The target was a DUF2493 domain-containing protein from Actinomycetes, possibly a single domain of that protein.

Target sequence: MTTPRVLVTGSRTWTDTTVIRDALAKIWQWRPDTVLVTGACPRGADRLAEECWTHWGGQIEQWLADWDRHGRAAGFRRNEHMVAAGADYCLAFIHDNSRGATHCAQAAQRAGIHTVIHRNCHSSTTKD

Starting nanobody (VHH), numbered sequentially rather than by an antibody scheme: EVQLVESGGGLVQAGGSLRLSCVASGITISSAILAWYRQPPGNERDWVATINGERTWYADSVKGRFTVSRDNAKNTLYLQMNSLEPEDTATYYCWDIKNDIWGQGTLVTVSS

A model of the two together, with the target as the first chain:
Amino acid sequence: MTTPRVLVTGSRTWTDTTVIRDALAKIWQWRPDTVLVTGACPRGADRLAEECWTHWGGQIEQWLADWDRHGRAAGFRRNEHMVAAGADYCLAFIHDNSRGATHCAQAAQRAGIHTVIHRNCHSSTTKD
Amino acid sequence: EVQLVESGGGLVQAGGSLRLSCVASGITISSAILAWYRQPPGNERDWVATINGERTWYADSVKGRFTVSRDNAKNTLYLQMNSLEPEDTATYYCWDIKNDIWGQGTLVTVSS
């Protein structure tokens, strides 16, 4: 059977670990051999998802932004590259209409990737 | 240096078939993550298909009509296009996603 690929995108300001863990737990129950594909952001949803998946022993594929080559557009270009590389599902964790996370989620949807969006905003965020 | 060179474009009647080739150098095509994109006249580039390992993905507009494949011995990516429609008219590009390298494109014109 082919190994599933699940793309994670999300805000650098996302802090709700429970939402991420619960979403990833469903993927783990289905196929623990899934490769989790992230943008390797050192903060927010990417970091939280990687920590959770690695803790369970899961495989991670990271896509680094090339800030030297693309400057301010590097994050958006990396997101386009991650989506173009193919995935079976996309999990998006969007805080306060983050432009990068929203862009990645929209790109995944345009590519026909089944995308689940979790939203949070600063005025209602009381979770850690 | 990584280079991608597309060929096989041309004029074809609606309902016809065409196979595009993308010859790679400087990379091993069997381990690369590769995509086909197309740019219709006056429009932005649109994703067509991706091959990543043994997995393939297709845009809804081409599913069932187009097939992406590799020939590792020739270090070549192919796009087999069947049941062509005028809306398939575009310049077709191959893209090495990890290295962010594009070919120069090959023009496909589908006439009614």

Every structure and every effect on binding described here was predicted by computation, not measured.

## Variant 1: position 57

The first change was W to F at binder position 57, in CDR2. W57 lay against target R5, G86 and A87 and hydrogen-bonded to the backbone of A87.

Predicted affinity increased, and this variant became the incumbent. F57 kept the packing on G86 and A87 but gave up the hydrogen bond and the R5 contact. These small loop residues leave their backbone accessible, and a compact, nonpolar ring may have fitted it better.

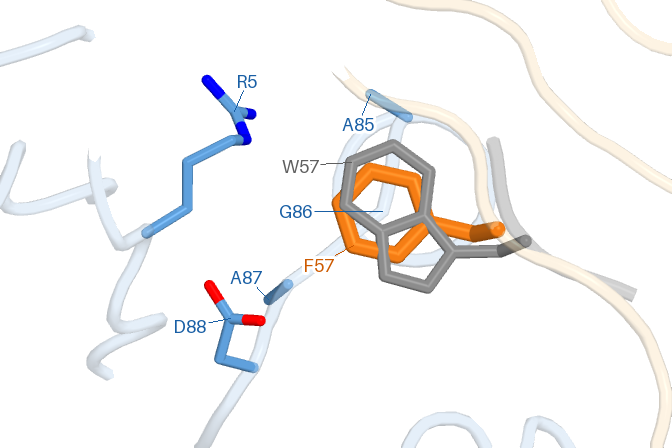
W to F at position 57 near target R5 and A85 to D88, with the old side chain gray, the new one orange and target residues blue. Dashes in these pictures mark polar contacts in a single prediction; the discussion ignores those that don't recur across predictions.

## Variant 2: position 98

In CDR3, K was changed to R at position 98. K98 rested on W63, a strand residue of the target.

The change was predicted to be harmless but brought no clear gain, so K98 stayed. R98 still packed on W63 and added a hydrogen bond to the backbone of target Q62. Both side chains are long and positively charged, which probably let either lie along the tryptophan ring.

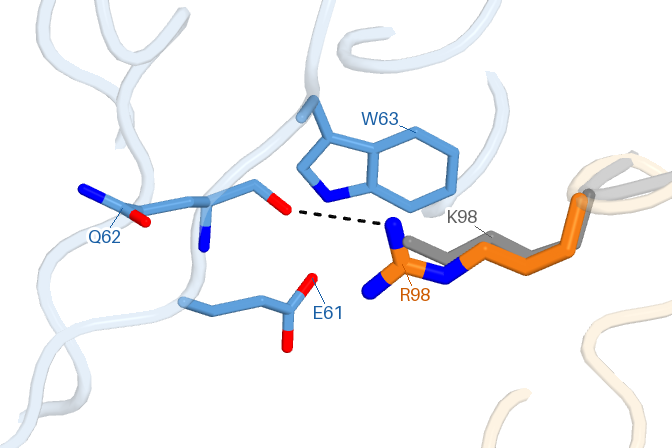
K to R at position 98, with target E61, Q62 and W63.

## Variant 3: position 98

The change was K to G at position 98, removing the side chain that touched target W63.

Computed binding went down sharply. G98 made no lasting contact with the target. The loss of packing was a likely cause, and glycine may also have loosened CDR3.

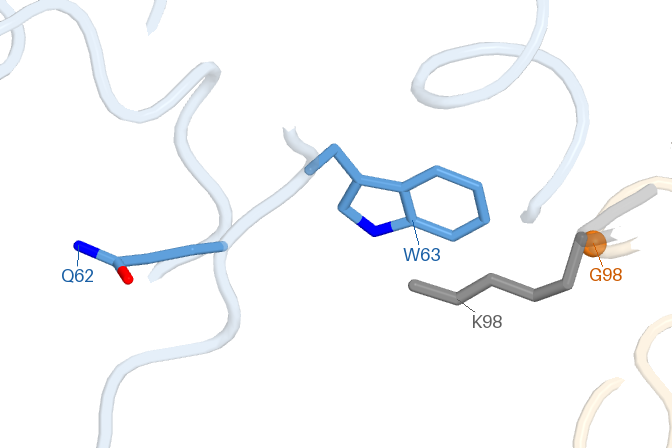
K to G at position 98, beside target Q62 and W63.

## Variant 4: position 100

D was changed to W at CDR3 position 100. In the incumbent, D100 formed a salt bridge with target R77 and packed on H81, in a target helix.

The calculation strongly disfavored this variant and found no reliable bound arrangement. Tryptophan removed the negative charge and added a large ring, presumably a poor match for a patch of arginines and histidines.

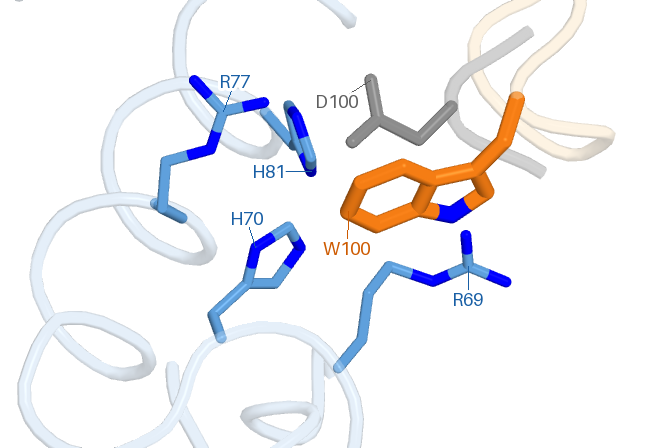
D to W at position 100, with target R69, H70, R77 and H81.

## Variant 5: position 57

This variant changed F to N at position 57, where the ring covered target G86 and A87.

Predicted affinity decreased greatly, and the binder could not be placed with confidence. A short, polar amide probably could not replace the broad nonpolar face of the ring.

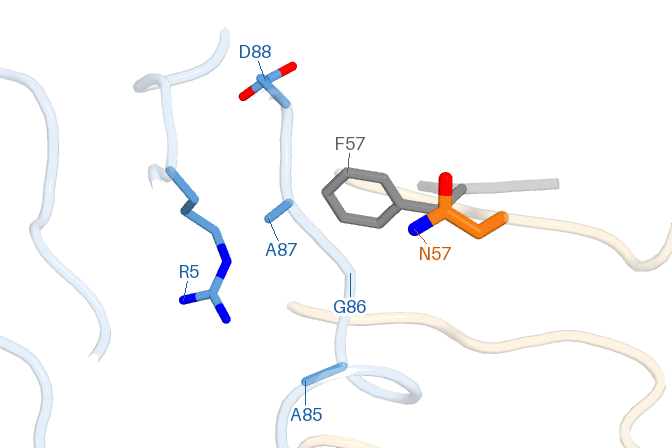
F to N at position 57, near target R5 and A85 to D88.

## Variant 6: position 98

The lysine lying on target W63 was replaced, K to I at position 98.

The change was predicted to be very harmful, although I98 still packed on W63. Touching the ring was evidently not enough. Isoleucine lacks the charge and reach of lysine, and its branch near the backbone may have constrained the loop.

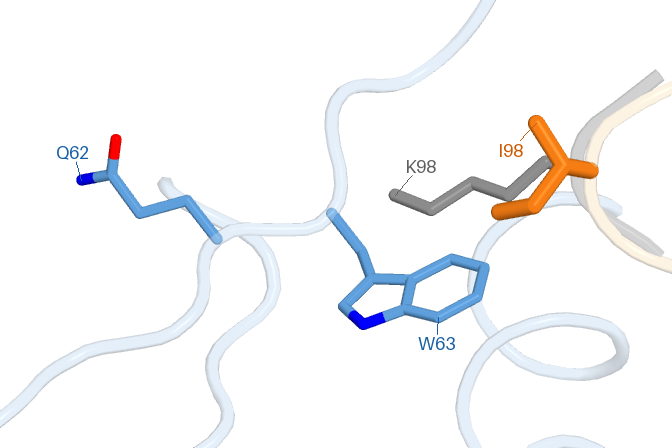
K to I at position 98, beside target Q62 and W63.

## Variant 7: position 50

In CDR2, T was changed to L at position 50. T50 hydrogen-bonded to the backbone of target A84 and packed on A85, at the end of a helix.

Computed binding fell steeply, with no dependable model of the complex. Leucine has no hydroxyl to offer the backbone, and it may have been too large for so close an approach.

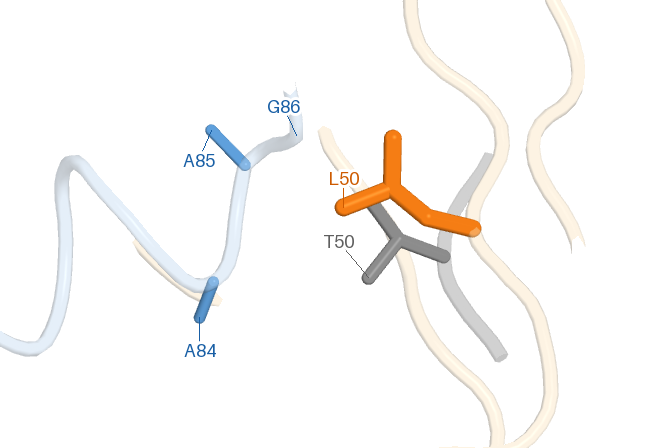
T to L at position 50, with target A84, A85 and G86.

## Variant 8: position 57

The change F to Y at position 57 added a hydroxyl to the ring that sat on target G86 and A87.

This was heavily disfavored by the calculation. Y57 touched the same residues, while binder W95 lost its contact with target A84. The hydroxyl may have been awkward to accommodate, but the contacts did not explain so large a penalty.

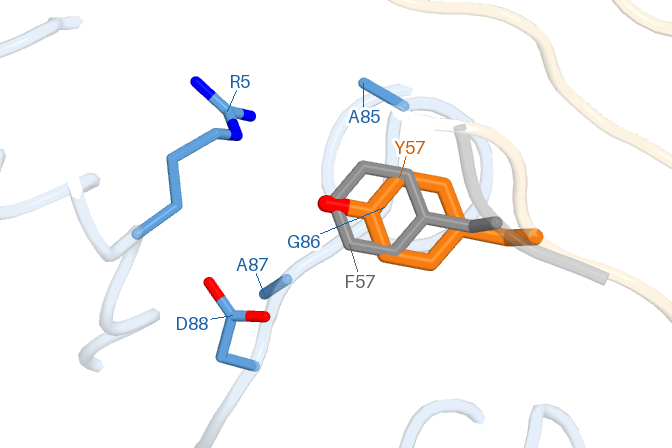
F to Y at position 57, near target R5 and A85 to D88.

## Variant 9: position 97

I was changed to K at position 97 in CDR3. I97 packed on target W63, H81 and A84, and its backbone hydrogen-bonded to H81.

A large decrease in affinity was predicted, and the binder's placement became uncertain. The isoleucine seemed to fill a largely nonpolar space between the target's strand and helix, where a charge would be costly to bury.

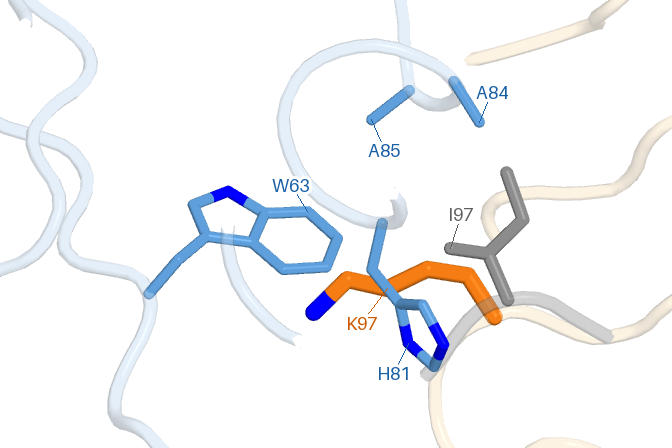
I to K at position 97, laid onto the earlier design's pose, with target W63, H81, A84 and A85.

## Variant 10: position 50

The change was T to G at position 50, whose threonine touched target A85 and hydrogen-bonded to the A84 backbone.

Computed binding went far down, and no convincing complex emerged. Since leucine had also fared badly, excess bulk could not be the whole story here. Both replacements lacked the hydroxyl, suggesting that the hydrogen bond mattered, perhaps along with a close fit.

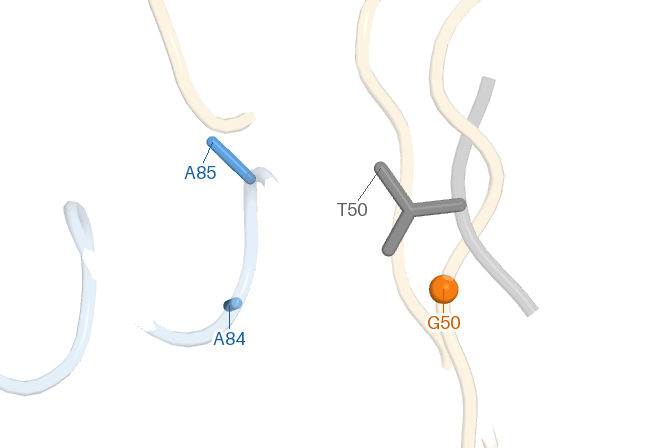
T to G at position 50, beside target A84 and A85.

## Variant 11: position 100

D was changed to N at position 100, swapping an amide for the carboxylate that paired with target R77 beside H81.

The calculation judged this very harmful and gave no trustworthy binding geometry. Asparagine is nearly the same size and shape as aspartate, so the result pointed to the negative charge as the important feature.

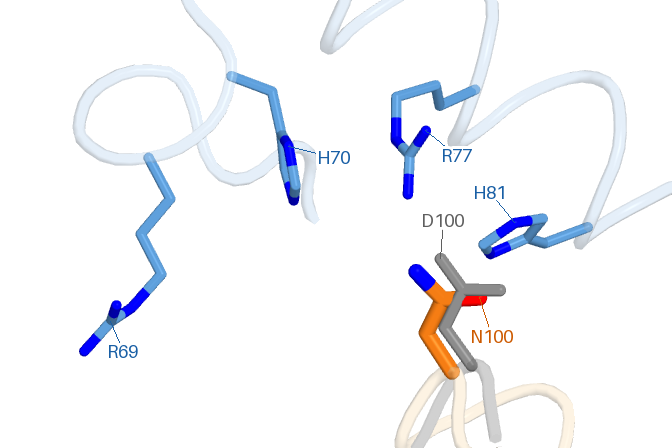
D to N at position 100, with target R69, H70, R77 and H81.

## Variant 12: position 98

This variant changed K to V at position 98, the residue resting on target W63.

Predicted affinity decreased clearly, though less than with isoleucine. V98 kept contact with W63, again suggesting that nonpolar packing could not replace a long, charged side chain. The contacts did not show why valine cost less.

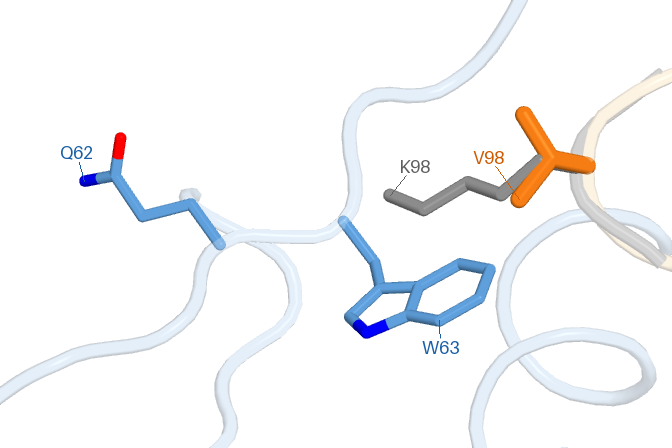
K to V at position 98, beside target Q62 and W63.

## Variant 13: position 98

The change K to W at position 98 put an aromatic residue in place of the lysine on target W63.

It was strongly disfavored by the calculation, which could not settle on a bound position. Tryptophans can stack, but this one lacked the charge and may have been too bulky and rigid for the site.

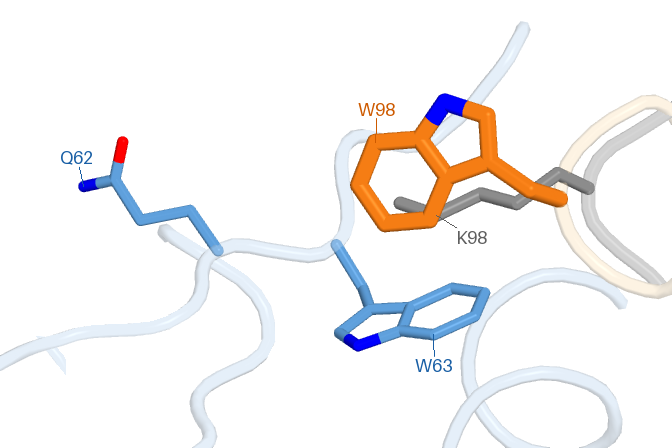
K to W at position 98, beside target Q62 and W63.

## Variant 14: position 98

Next came K to F at position 98, again replacing the lysine that packed on target W63.

Computed binding dropped a long way, and the modelled complex was unreliable. Only lysine and arginine had been tolerated here, consistent with an attraction between a positive charge and the W63 ring, or with a need for length and flexibility.

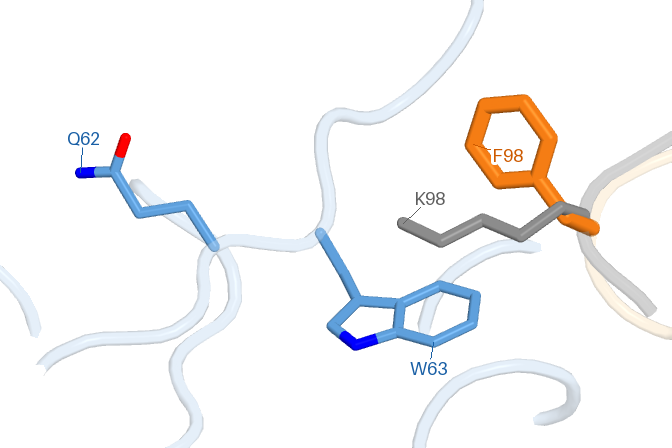
K to F at position 98, beside target Q62 and W63.

## Variant 15: position 55

In CDR2, R was changed to A at position 55. R55 packed on target T2, hydrogen-bonded to the T3 backbone and formed a salt bridge with D88.

The change was predicted to be harmful. A55 only grazed T2, and a new contact between binder I97 and target A85 did not compensate. The penalty was smaller than most at other positions, so the arginine appeared to support the interface without being indispensable.

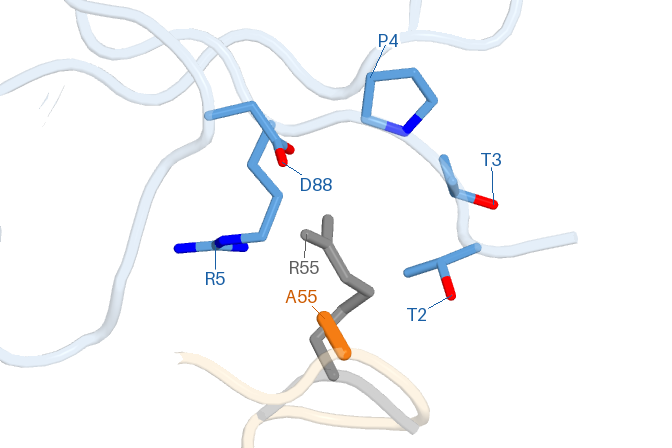
R to A at position 55, with target T2 to R5 and D88.

## Variant 16: position 55

The change was R to Y at position 55, where arginine bridged the target's N-terminal T2 and T3 and its D88.

Predicted affinity decreased. Y55 packed on target T2, T3 and R5 and kept a hydrogen bond to the T3 backbone. Like alanine, however, it could not form the salt bridge with D88, the likeliest shared cause.

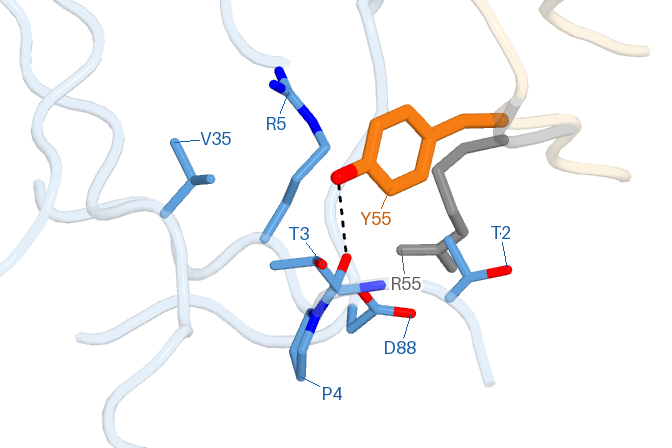
R to Y at position 55, with target T2 to R5, V35 and D88.

## Variant 17: position 57

F was changed to M at position 57, replacing the ring on target G86 and A87 with a flexible chain.

Computed binding went down markedly, leaving no credible placement of the binder. Being hydrophobic was apparently insufficient. Taken together, the variants here suggested a need for a flat ring without a hydroxyl.

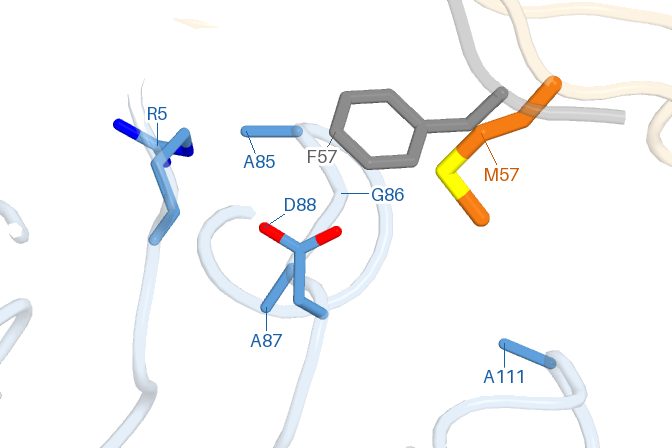
F to M at position 57, near target R5, A85 to D88 and A111.

## Variant 18: position 100

The change D to E at position 100 lengthened the acidic side chain that paired with target R77 and packed on H81.

The calculation favored it, and it became the incumbent. E100 packed on target R69, H70 and H81 and hydrogen-bonded to H70. The R77 salt bridge disappeared, as did binder W95's contact with target A84 and binder I97's backbone hydrogen bond to H81. The extra reach probably seated the negative charge better within this basic patch, so that particular salt bridge was not required.

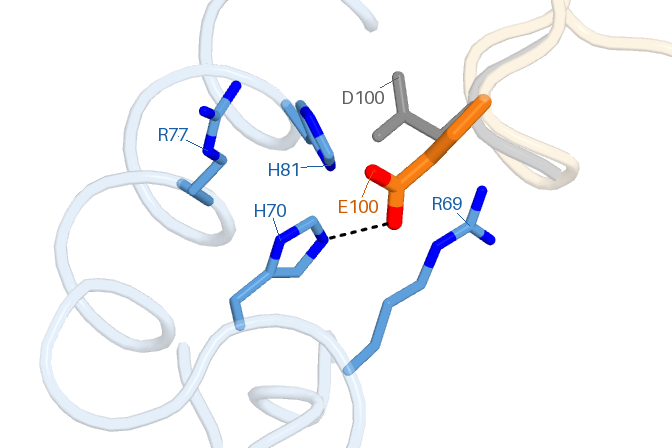
D to E at position 100, with target R69, H70, R77 and H81.

## The resulting design

The best design carried W to F at position 57 and D to E at position 100. Its predicted binding was far better than that of the start, and its interface was modelled with confidence.

Final sequence: EVQLVESGGGLVQAGGSLRLSCVASGITISSAILAWYRQPPGNERDWVATINGERTFYADSVKGRFTVSRDNAKNTLYLQMNSLEPEDTATYYCWDIKNEIWGQGTLVTVSS

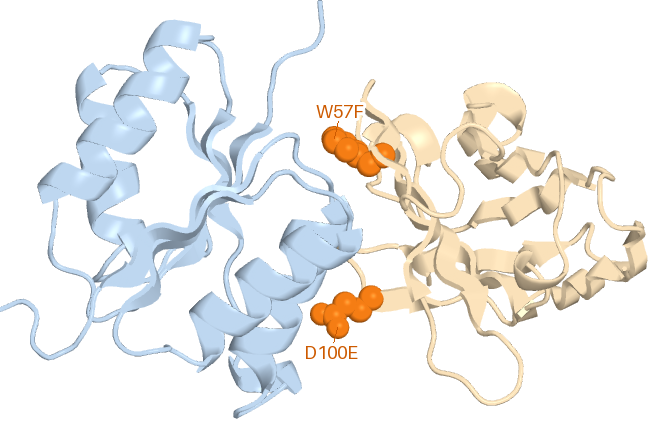
The whole final complex, with the target pale blue, the binder pale orange and the side chains that differ from the start as orange spheres.

## What the predictions favored

In CDR2, the predictions favored side chains matched to the target's backbone and small residues from A84 to A87: a small hydroxyl-bearing threonine at binder position 50 and phenylalanine at 57. R55 added a salt bridge to target D88. In CDR3, they favored nonpolar I97 among target W63, H81 and A84, a long positive side chain (K or R) at 98 on W63, and an acid at 100, preferably glutamate, beside target R69, H70 and H81. Binder I33, W47, N52, W95 and N99 also made contacts but were never varied.

The calculation disfavored removing the charge at binder position 55, 98 or 100, introducing lysine at 97, losing the hydroxyl at 50, and putting tyrosine or a nonaromatic residue at 57. Both predicted gains came from conservative changes that kept a side chain's character and adjusted its size.